Biochemist: What surface does this 81-residue minibinder cover on its target, a protease inhibitor from Pseudonocardiaceae?

The target sequence is: MELKVSDGPTGSVVARTRYLYCDPTGGNHPHGTGACHDLDVAHGNLESLPGAPGKPCPGLYAPVKVTALGDWRGQPVYFNRTYRNQCVLRISTGPVFQF

The starting binder is: SLSNMSISDLLREAKRKIAEFEQAREANGGKLSREAIKKHSEPINDLFDALIAKESQMTPEEEAELEAQIASYQRLYFAAQ

The two are predicted to dock like this:
């Protein structure tokens, strides 16, 4: 699974890319074990990620665009979403896009 | 609803809301309470979300204006703390 994080309102700032494999955990993701655990909890549905507990996020608008592309246990994955800031991204997606 | 507004109307409304936020900050000695910041920030953030949802339909000029408004809002948001 290829994961990307891009800053800016259009995602035009340099993207960061990581590759994540699960069962077993592999690739170059800095939080691969936690990311694979959360993907297993969500049954590969990035809309259903458990996220992280946290405080209310600030009203800062510093948009972050994320994508996930590939498969989870043979099922196609495509995910593309913009979050208002890094705080909202972390609360919503946990370790999956923390790179 | 915001999803039915044109890009130009959304940009105009966001600019107006940013000006309201700046005027409120100046009227209160440069700082605002957390509640007042939230009251001004929420509608601006909603307008920016609606604009980003239409980004594929924007001209380069409209994209540049959105980026400028986001930068202005960021400076204002931090100044009001």
């Amino acid at each position: 699974m290829e994961l990307k994080v891009s800053d800016g309102p259009t995602g035009s700032v340099v993207a960061r890319t990581r590759y994540l494999y699960c069962d077993p955990t592999g690739g170059n993701h800095p939080h691969g074990t936690g990311a694979c655990h959360d993907l297993d909890v969500a049954h590969g549905n990035l809309e259903s990620l458990p996220g992280a507990p946290g405080k209310p996020c600030p009203g800062l608008y510093a948009p972050v665009k994320v994508t996930a592309l590939g498969d989870w246990r043979g099922q196609p994955v495509y995910f593309n979403r913009t979050y208002r800031n890094q705080c909202v991204l972390r609360i919503s997606t946990g370790p999956v896009f923390q790179f | 609803s915001l999803s039915n507004m044109s890009i130009s109307d959304l940009l105009r409304e966001a600019k107006r809301k940013i000006a309201e936020f700046e005027q409120a900050r100046e009227a209160n000695g440069g700082k605002l309470s957390r509640e007042a910041i939230k009251k001004h920030s929420e509608p601006i953030n909603d307008l920016f979300d609606a604009l980003i949802a239409k980004e594929s339909q924007m001209t380069p000029e409209e994209e540049a204006e959105l980026e400028a408004q986001i930068a202005s809002y960021q400076r204002l948001y931090f100044a009001a703390q």

Structural biologist: Mostly loops. The binder's second and third helices cover target residues P9 and T10, the stretch from P58 to P63, and R84, along with T82 on a strand. All structures and binding effects here are computed, not measured. Each trial is compared with the parent, the best design so far.

Biochemist: On helix 3, the binder's E67 touches the target's P9, while Q74 touches L60 and hydrogen-bonds to the Y61 backbone. Can E67Q with Q74R be regarded as beneficial?

Structural biologist: No, it is predicted to be very detrimental. R74 keeps the bond but leaves L60, Q67 only grazes P9 and T10, and binder residues D49, E63 and I70 lose packing. Long arginine may unsettle the helices, though either substitution could be responsible.

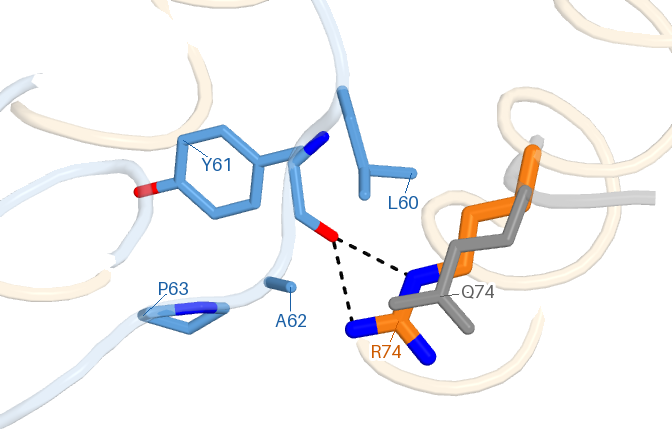
Q74R near target L60, Y61 and P63, with the old side chain gray, the new one orange and target residues blue. Only one of the repeated predictions is pictured each time, with dashes for its possible hydrogen bonds; the text follows the consensus of the predictions, so the two can differ.

Biochemist: On helix 2, F48 rests against Y61, and D49 hydrogen-bonds to Y61 and forms a salt bridge with R84. Would you expect F48E with D49G to loosen the binder's hold?

Structural biologist: Yes, the predicted hold loosens greatly, with no reliable placement of the binder. Losing a ring and a charge partner together probably costs too much, and glycine may weaken the helix.

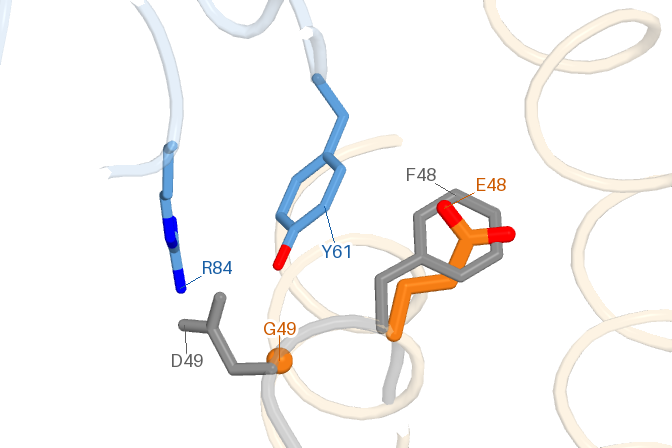
D49G and F48E, laid onto the parent's pose, near target Y61 and R84.

Biochemist: The binder's N4, in a loop, has no lasting contact with the target. Does N4E confer improved recognition?

Structural biologist: No, predicted recognition is essentially unaffected. E4 also stays clear of the target, so its charge probably matters little. We keep N4.

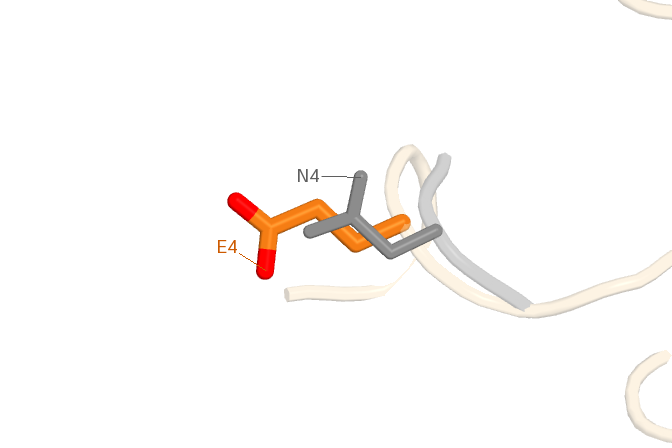
N4E, with no target residue close enough to draw.

Biochemist: N45, on helix 2, hydrogen-bonds to the target's G59 backbone and touches Y61. Say what N45E does to the interaction.

Structural biologist: It loosens the modelled interaction severely, leaving the binder's position uncertain. A negative charge may be unwelcome so near that backbone and the binder's own D46 and D49.

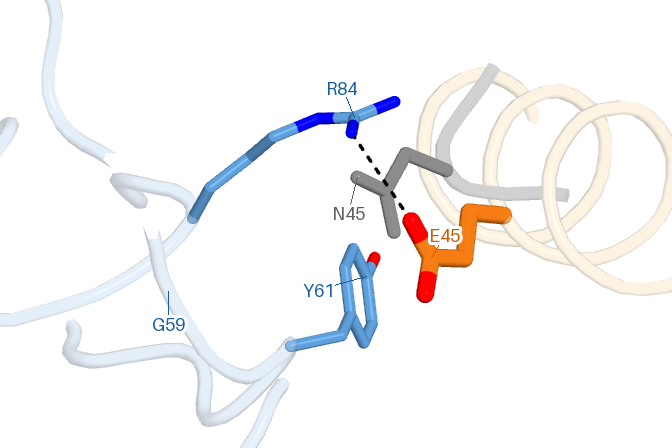
N45E near target G59, Y61 and R84.

Biochemist: Y77, on helix 3, lies against G59 and L60 and hydrogen-bonds to the G59 backbone; F48 touches Y61. Would the F48Y, Y77K variant be a stronger or weaker candidate?

Structural biologist: Much weaker, by prediction, and no dependable complex emerges. Flexible, charged lysine may replace a flat ring poorly, but the two effects are not separated.

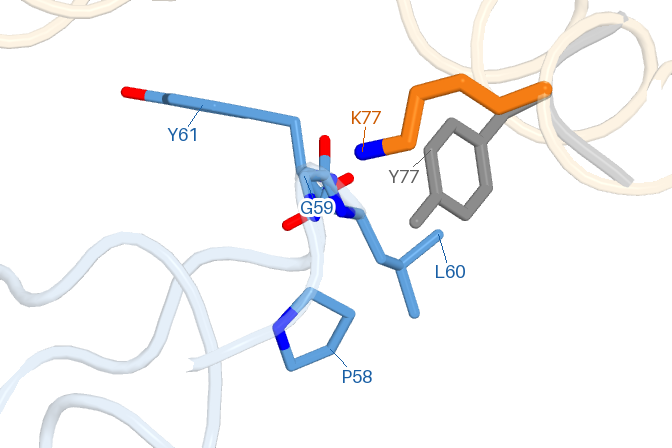
Y77K, laid onto the parent's pose, near target P58, G59, L60 and Y61.

Biochemist: Q74 meets L60 and bonds to the Y61 backbone. Can Q74M alone be regarded as beneficial?

Structural biologist: No, it is computed to be strongly detrimental. M74 touches L60 and Y61 but loses the hydrogen bond, while D49 loses packing with Y61 and E63 with T10. That backbone probably needs a polar partner.

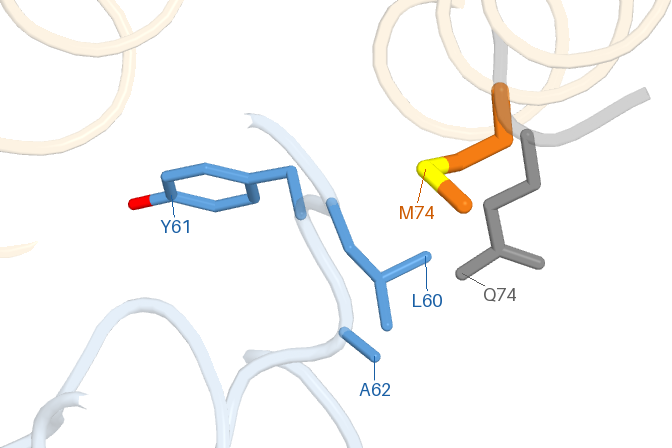
Q74M near target L60, Y61 and A62.

Biochemist: I52, on helix 2, nestles among the target's P9, Y61, P63 and T82. Would you expect I52W to loosen the hold?

Structural biologist: Yes, the expected hold loosens sharply, and the binder finds no convincing position. Tryptophan is probably too large for this enclosed space.

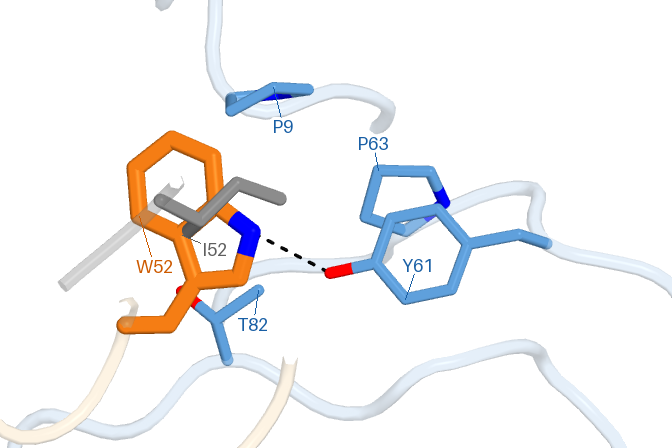
I52W near target P9, Y61, P63 and T82.

Biochemist: D49 links Y61 and R84. Does D49M confer improved recognition?

Structural biologist: No, predicted recognition worsens greatly, and the docking becomes unreliable. Methionine cannot replace aspartate's side-chain hydrogen bonding or its salt bridge, which likely help locate helix 2.

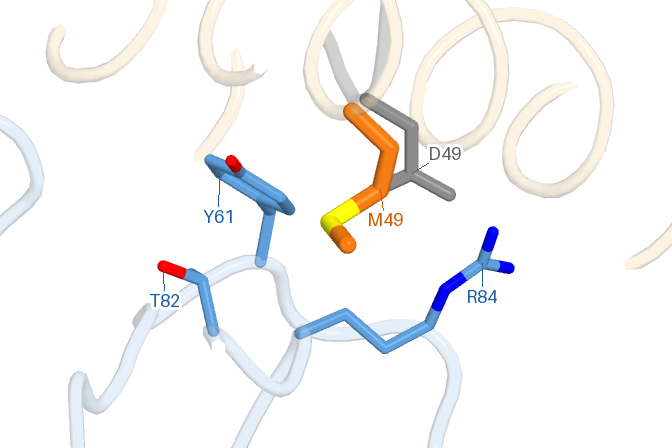
D49M near target Y61, T82 and R84.

Biochemist: Y77 covers G59 and L60, and its neighbor F78 also touches L60. Say what Y77K with F78N does to the interaction.

Structural biologist: It loosens the predicted interaction drastically, with no trustworthy arrangement left. Polar replacements probably deprive this loop of its aromatic cover. Both pairs containing Y77K fare badly, which casts suspicion on it without isolating it.

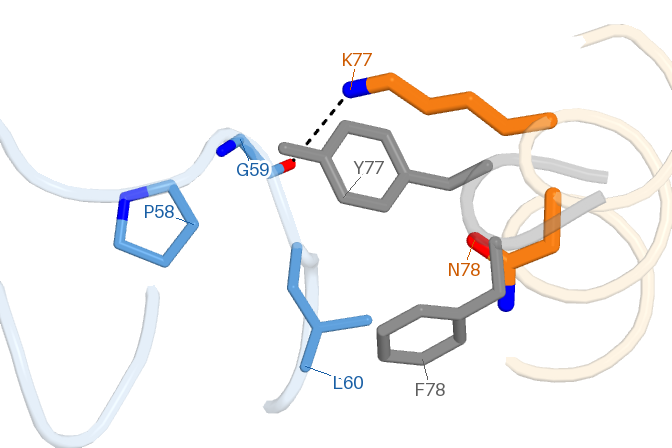
Y77K and F78N near target P58, G59 and L60.

Biochemist: The parent is still the starting design, with Q74 against L60 and bonded to the Y61 backbone. Would Q74N be a stronger or weaker candidate?

Structural biologist: Stronger, the prediction suggests. N74 keeps both interactions, although D49 loses packing with Y61 and I52 with P63. The shorter amide may make the same bond with less flexibility to give up. This becomes the parent.

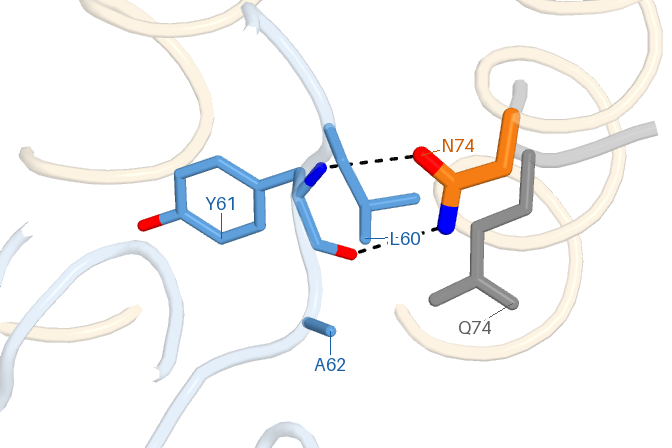
Q74N near target L60, Y61 and A62.

Biochemist: Here N45 bonds to the G59 backbone and touches Y61 and R84, while I52 meets P9, Y61 and T82. Can N45M with I52V be regarded as beneficial?

Structural biologist: Yes, it is predicted to be beneficial, and both carry forward. M45 gives up the bond but lies along G59, Y61 and R84; V52 retains P9 and Y61. The binder's E55 also loses a salt bridge with the target's K65. Nonpolar packing may fit better overall, but neither substitution can be credited alone.

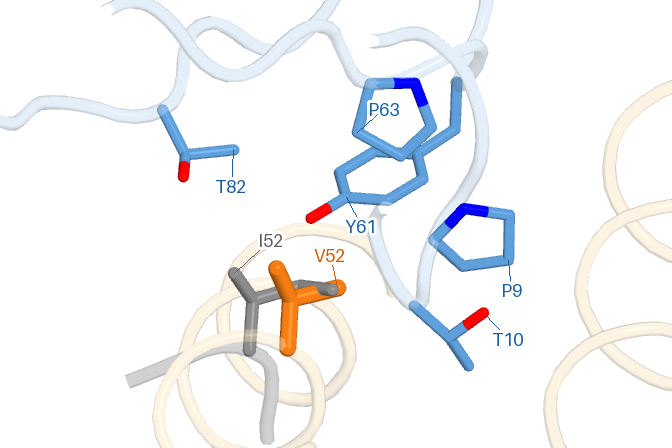
I52V near target P9, Y61, P63 and T82.

Biochemist: On helix 2, E35 has no persistent target contact, and E55 touches T10. Would you expect E35A with E55A to loosen the hold?

Structural biologist: No, the modelled hold tightens, making this the new parent. A35 stays away from the target and A55 still touches T10. Contacts alone don't explain the gain, though alanine generally favors helices.

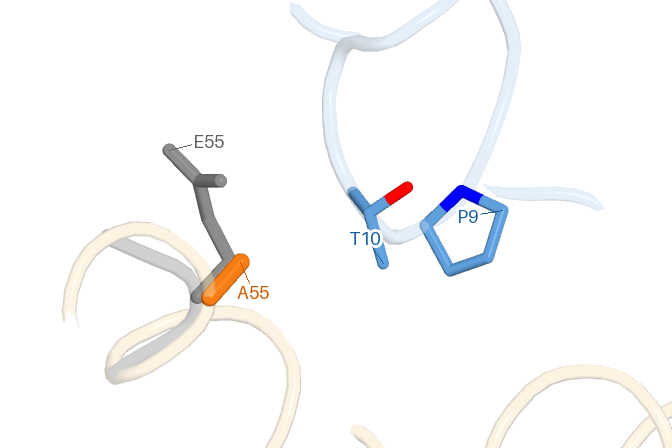
E55A near target P9 and T10.

Biochemist: With A55 now against T10, does the reversal A55E confer improved recognition?

Structural biologist: No, computed recognition worsens, although E55 still reaches T10. Since A35 remains, this isolates an advantage for alanine at 55. Perhaps it spares the cost of confining a long, charged side chain beside the loop.

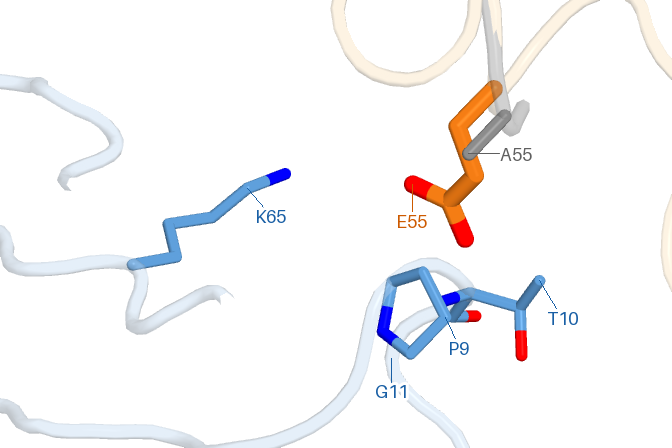
A55E near target P9, T10 and K65.

Biochemist: V52 touches P9 and Y61, and E67 touches P9. Say what V52S with E67Q does to the interaction.

Structural biologist: It loosens the predicted interaction. S52 trades its packing for a hydrogen bond to Y61, Q67 still meets P9, and Y77 gains contact with L60. The bond may not repay the lost nonpolar contact, though E67Q could contribute.

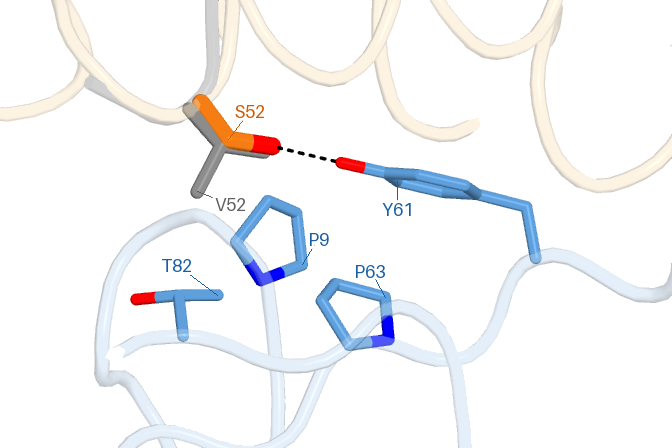
V52S near target P9, Y61, P63 and T82.

Biochemist: F48 now rests on Y61 and bonds to it through the binder's backbone; I70, on helix 3, touches P9 and Y61. Would F48Y with I70M be a stronger or weaker candidate?

Structural biologist: Weaker, the prediction indicates. Both keep their contacts, M70 adds P63, and V52 gains T82, so the contacts leave this unexplained. Touching more of the target need not mean fitting it better.

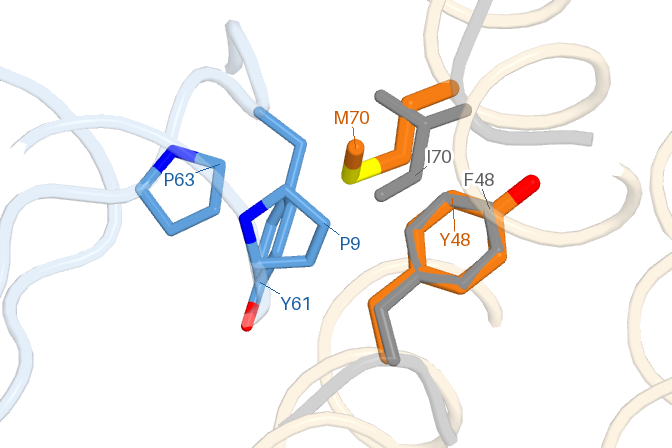
I70M and F48Y near target P9, Y61 and P63.

Biochemist: Given F48's packing and backbone bond with Y61, can F48L be regarded as beneficial?

Structural biologist: No, it is predicted to be inconsequential. L48 preserves both, and N74 gains packing with Y61. A nonpolar side chain seems sufficient without a ring. The parent keeps F48.

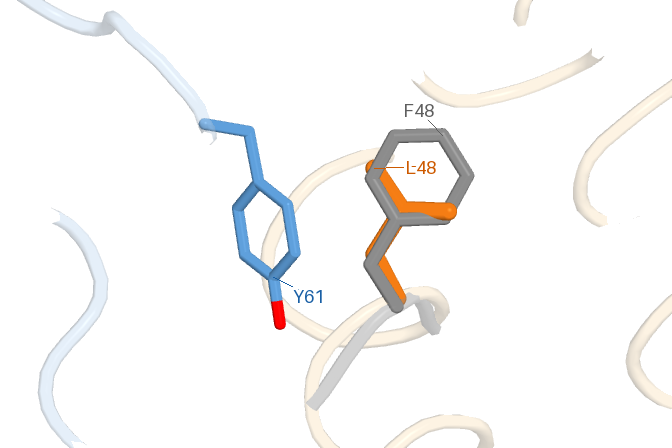
F48L near target Y61.

Biochemist: N74 touches L60 and bonds to the Y61 backbone. Would you expect N74G to loosen the hold?

Structural biologist: Yes, the predicted hold loosens greatly. G74 makes no sustained target contact, and Y77 loses P58, although V52 gains T82. Shortening probably helps only while the amide can still reach the backbone; glycine may also destabilize the helix.

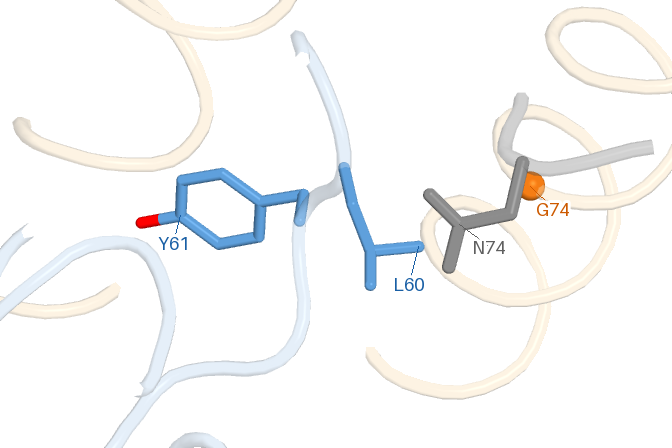
N74G near target L60 and Y61.

Biochemist: D49 hydrogen-bonds to Y61 and pairs with R84, while A55 touches T10. Does D49A with A55M confer improved recognition?

Structural biologist: No, modelled recognition is far worse. A49 only brushes Y61, while M55 keeps T10. F48 loses its backbone bond, E63 leaves T10, and I70 leaves P9. The missing aspartate is the likelier cause, given D49M, but A55M may contribute.

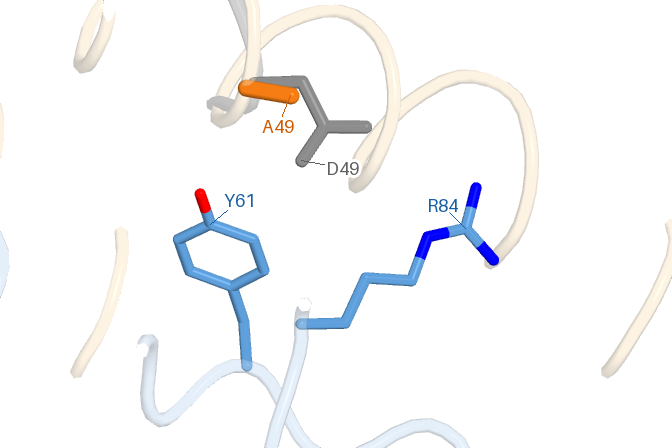
D49A near target Y61 and R84.

Biochemist: Which design comes out best overall?

Structural biologist: The parent carrying E35A, N45M, I52V, E55A and Q74N. It is predicted to be far better than the start, with a confidently modelled interface.

Its sequence is: SLSNMSISDLLREAKRKIAEFEQAREANGGKLSRAAIKKHSEPIMDLFDALVAKASQMTPEEEAELEAQIASYNRLYFAAQ

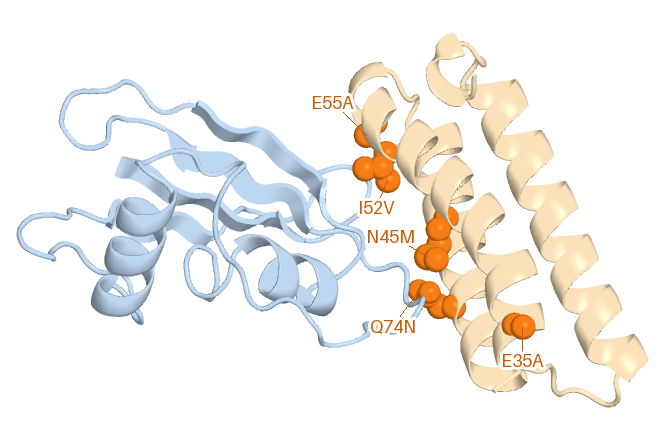
The whole final complex, with the target pale blue, the binder pale orange and side chains that differ from the start as orange spheres.

Biochemist: So what does this target want from a binder?

Structural biologist: The predictions favor surrounding the target's Y61 with nonpolar side chains while keeping well-placed polar partners. On the binder, that means aspartate at 49 to link Y61 and R84, with E42 and D46 also pairing with R84, and a short amide at 74 for the Y61 backbone. Phenylalanine or leucine suits 48. Methionine at 45 and valine at 52 are favored as a pair, and alanine suits 55 beside T10. On helix 3, I70 meets P9 and Y61, Y73 and Y77 bond to the G59 backbone, and F78 covers L60, though none of these is changed alone.

The predictions argue against glutamate at 45 or 55, tryptophan's bulk at 52, and losing the aspartate at 49 or the amide at 74. On evidence from paired substitutions only, they also discourage serine at 52 and lysine at 77.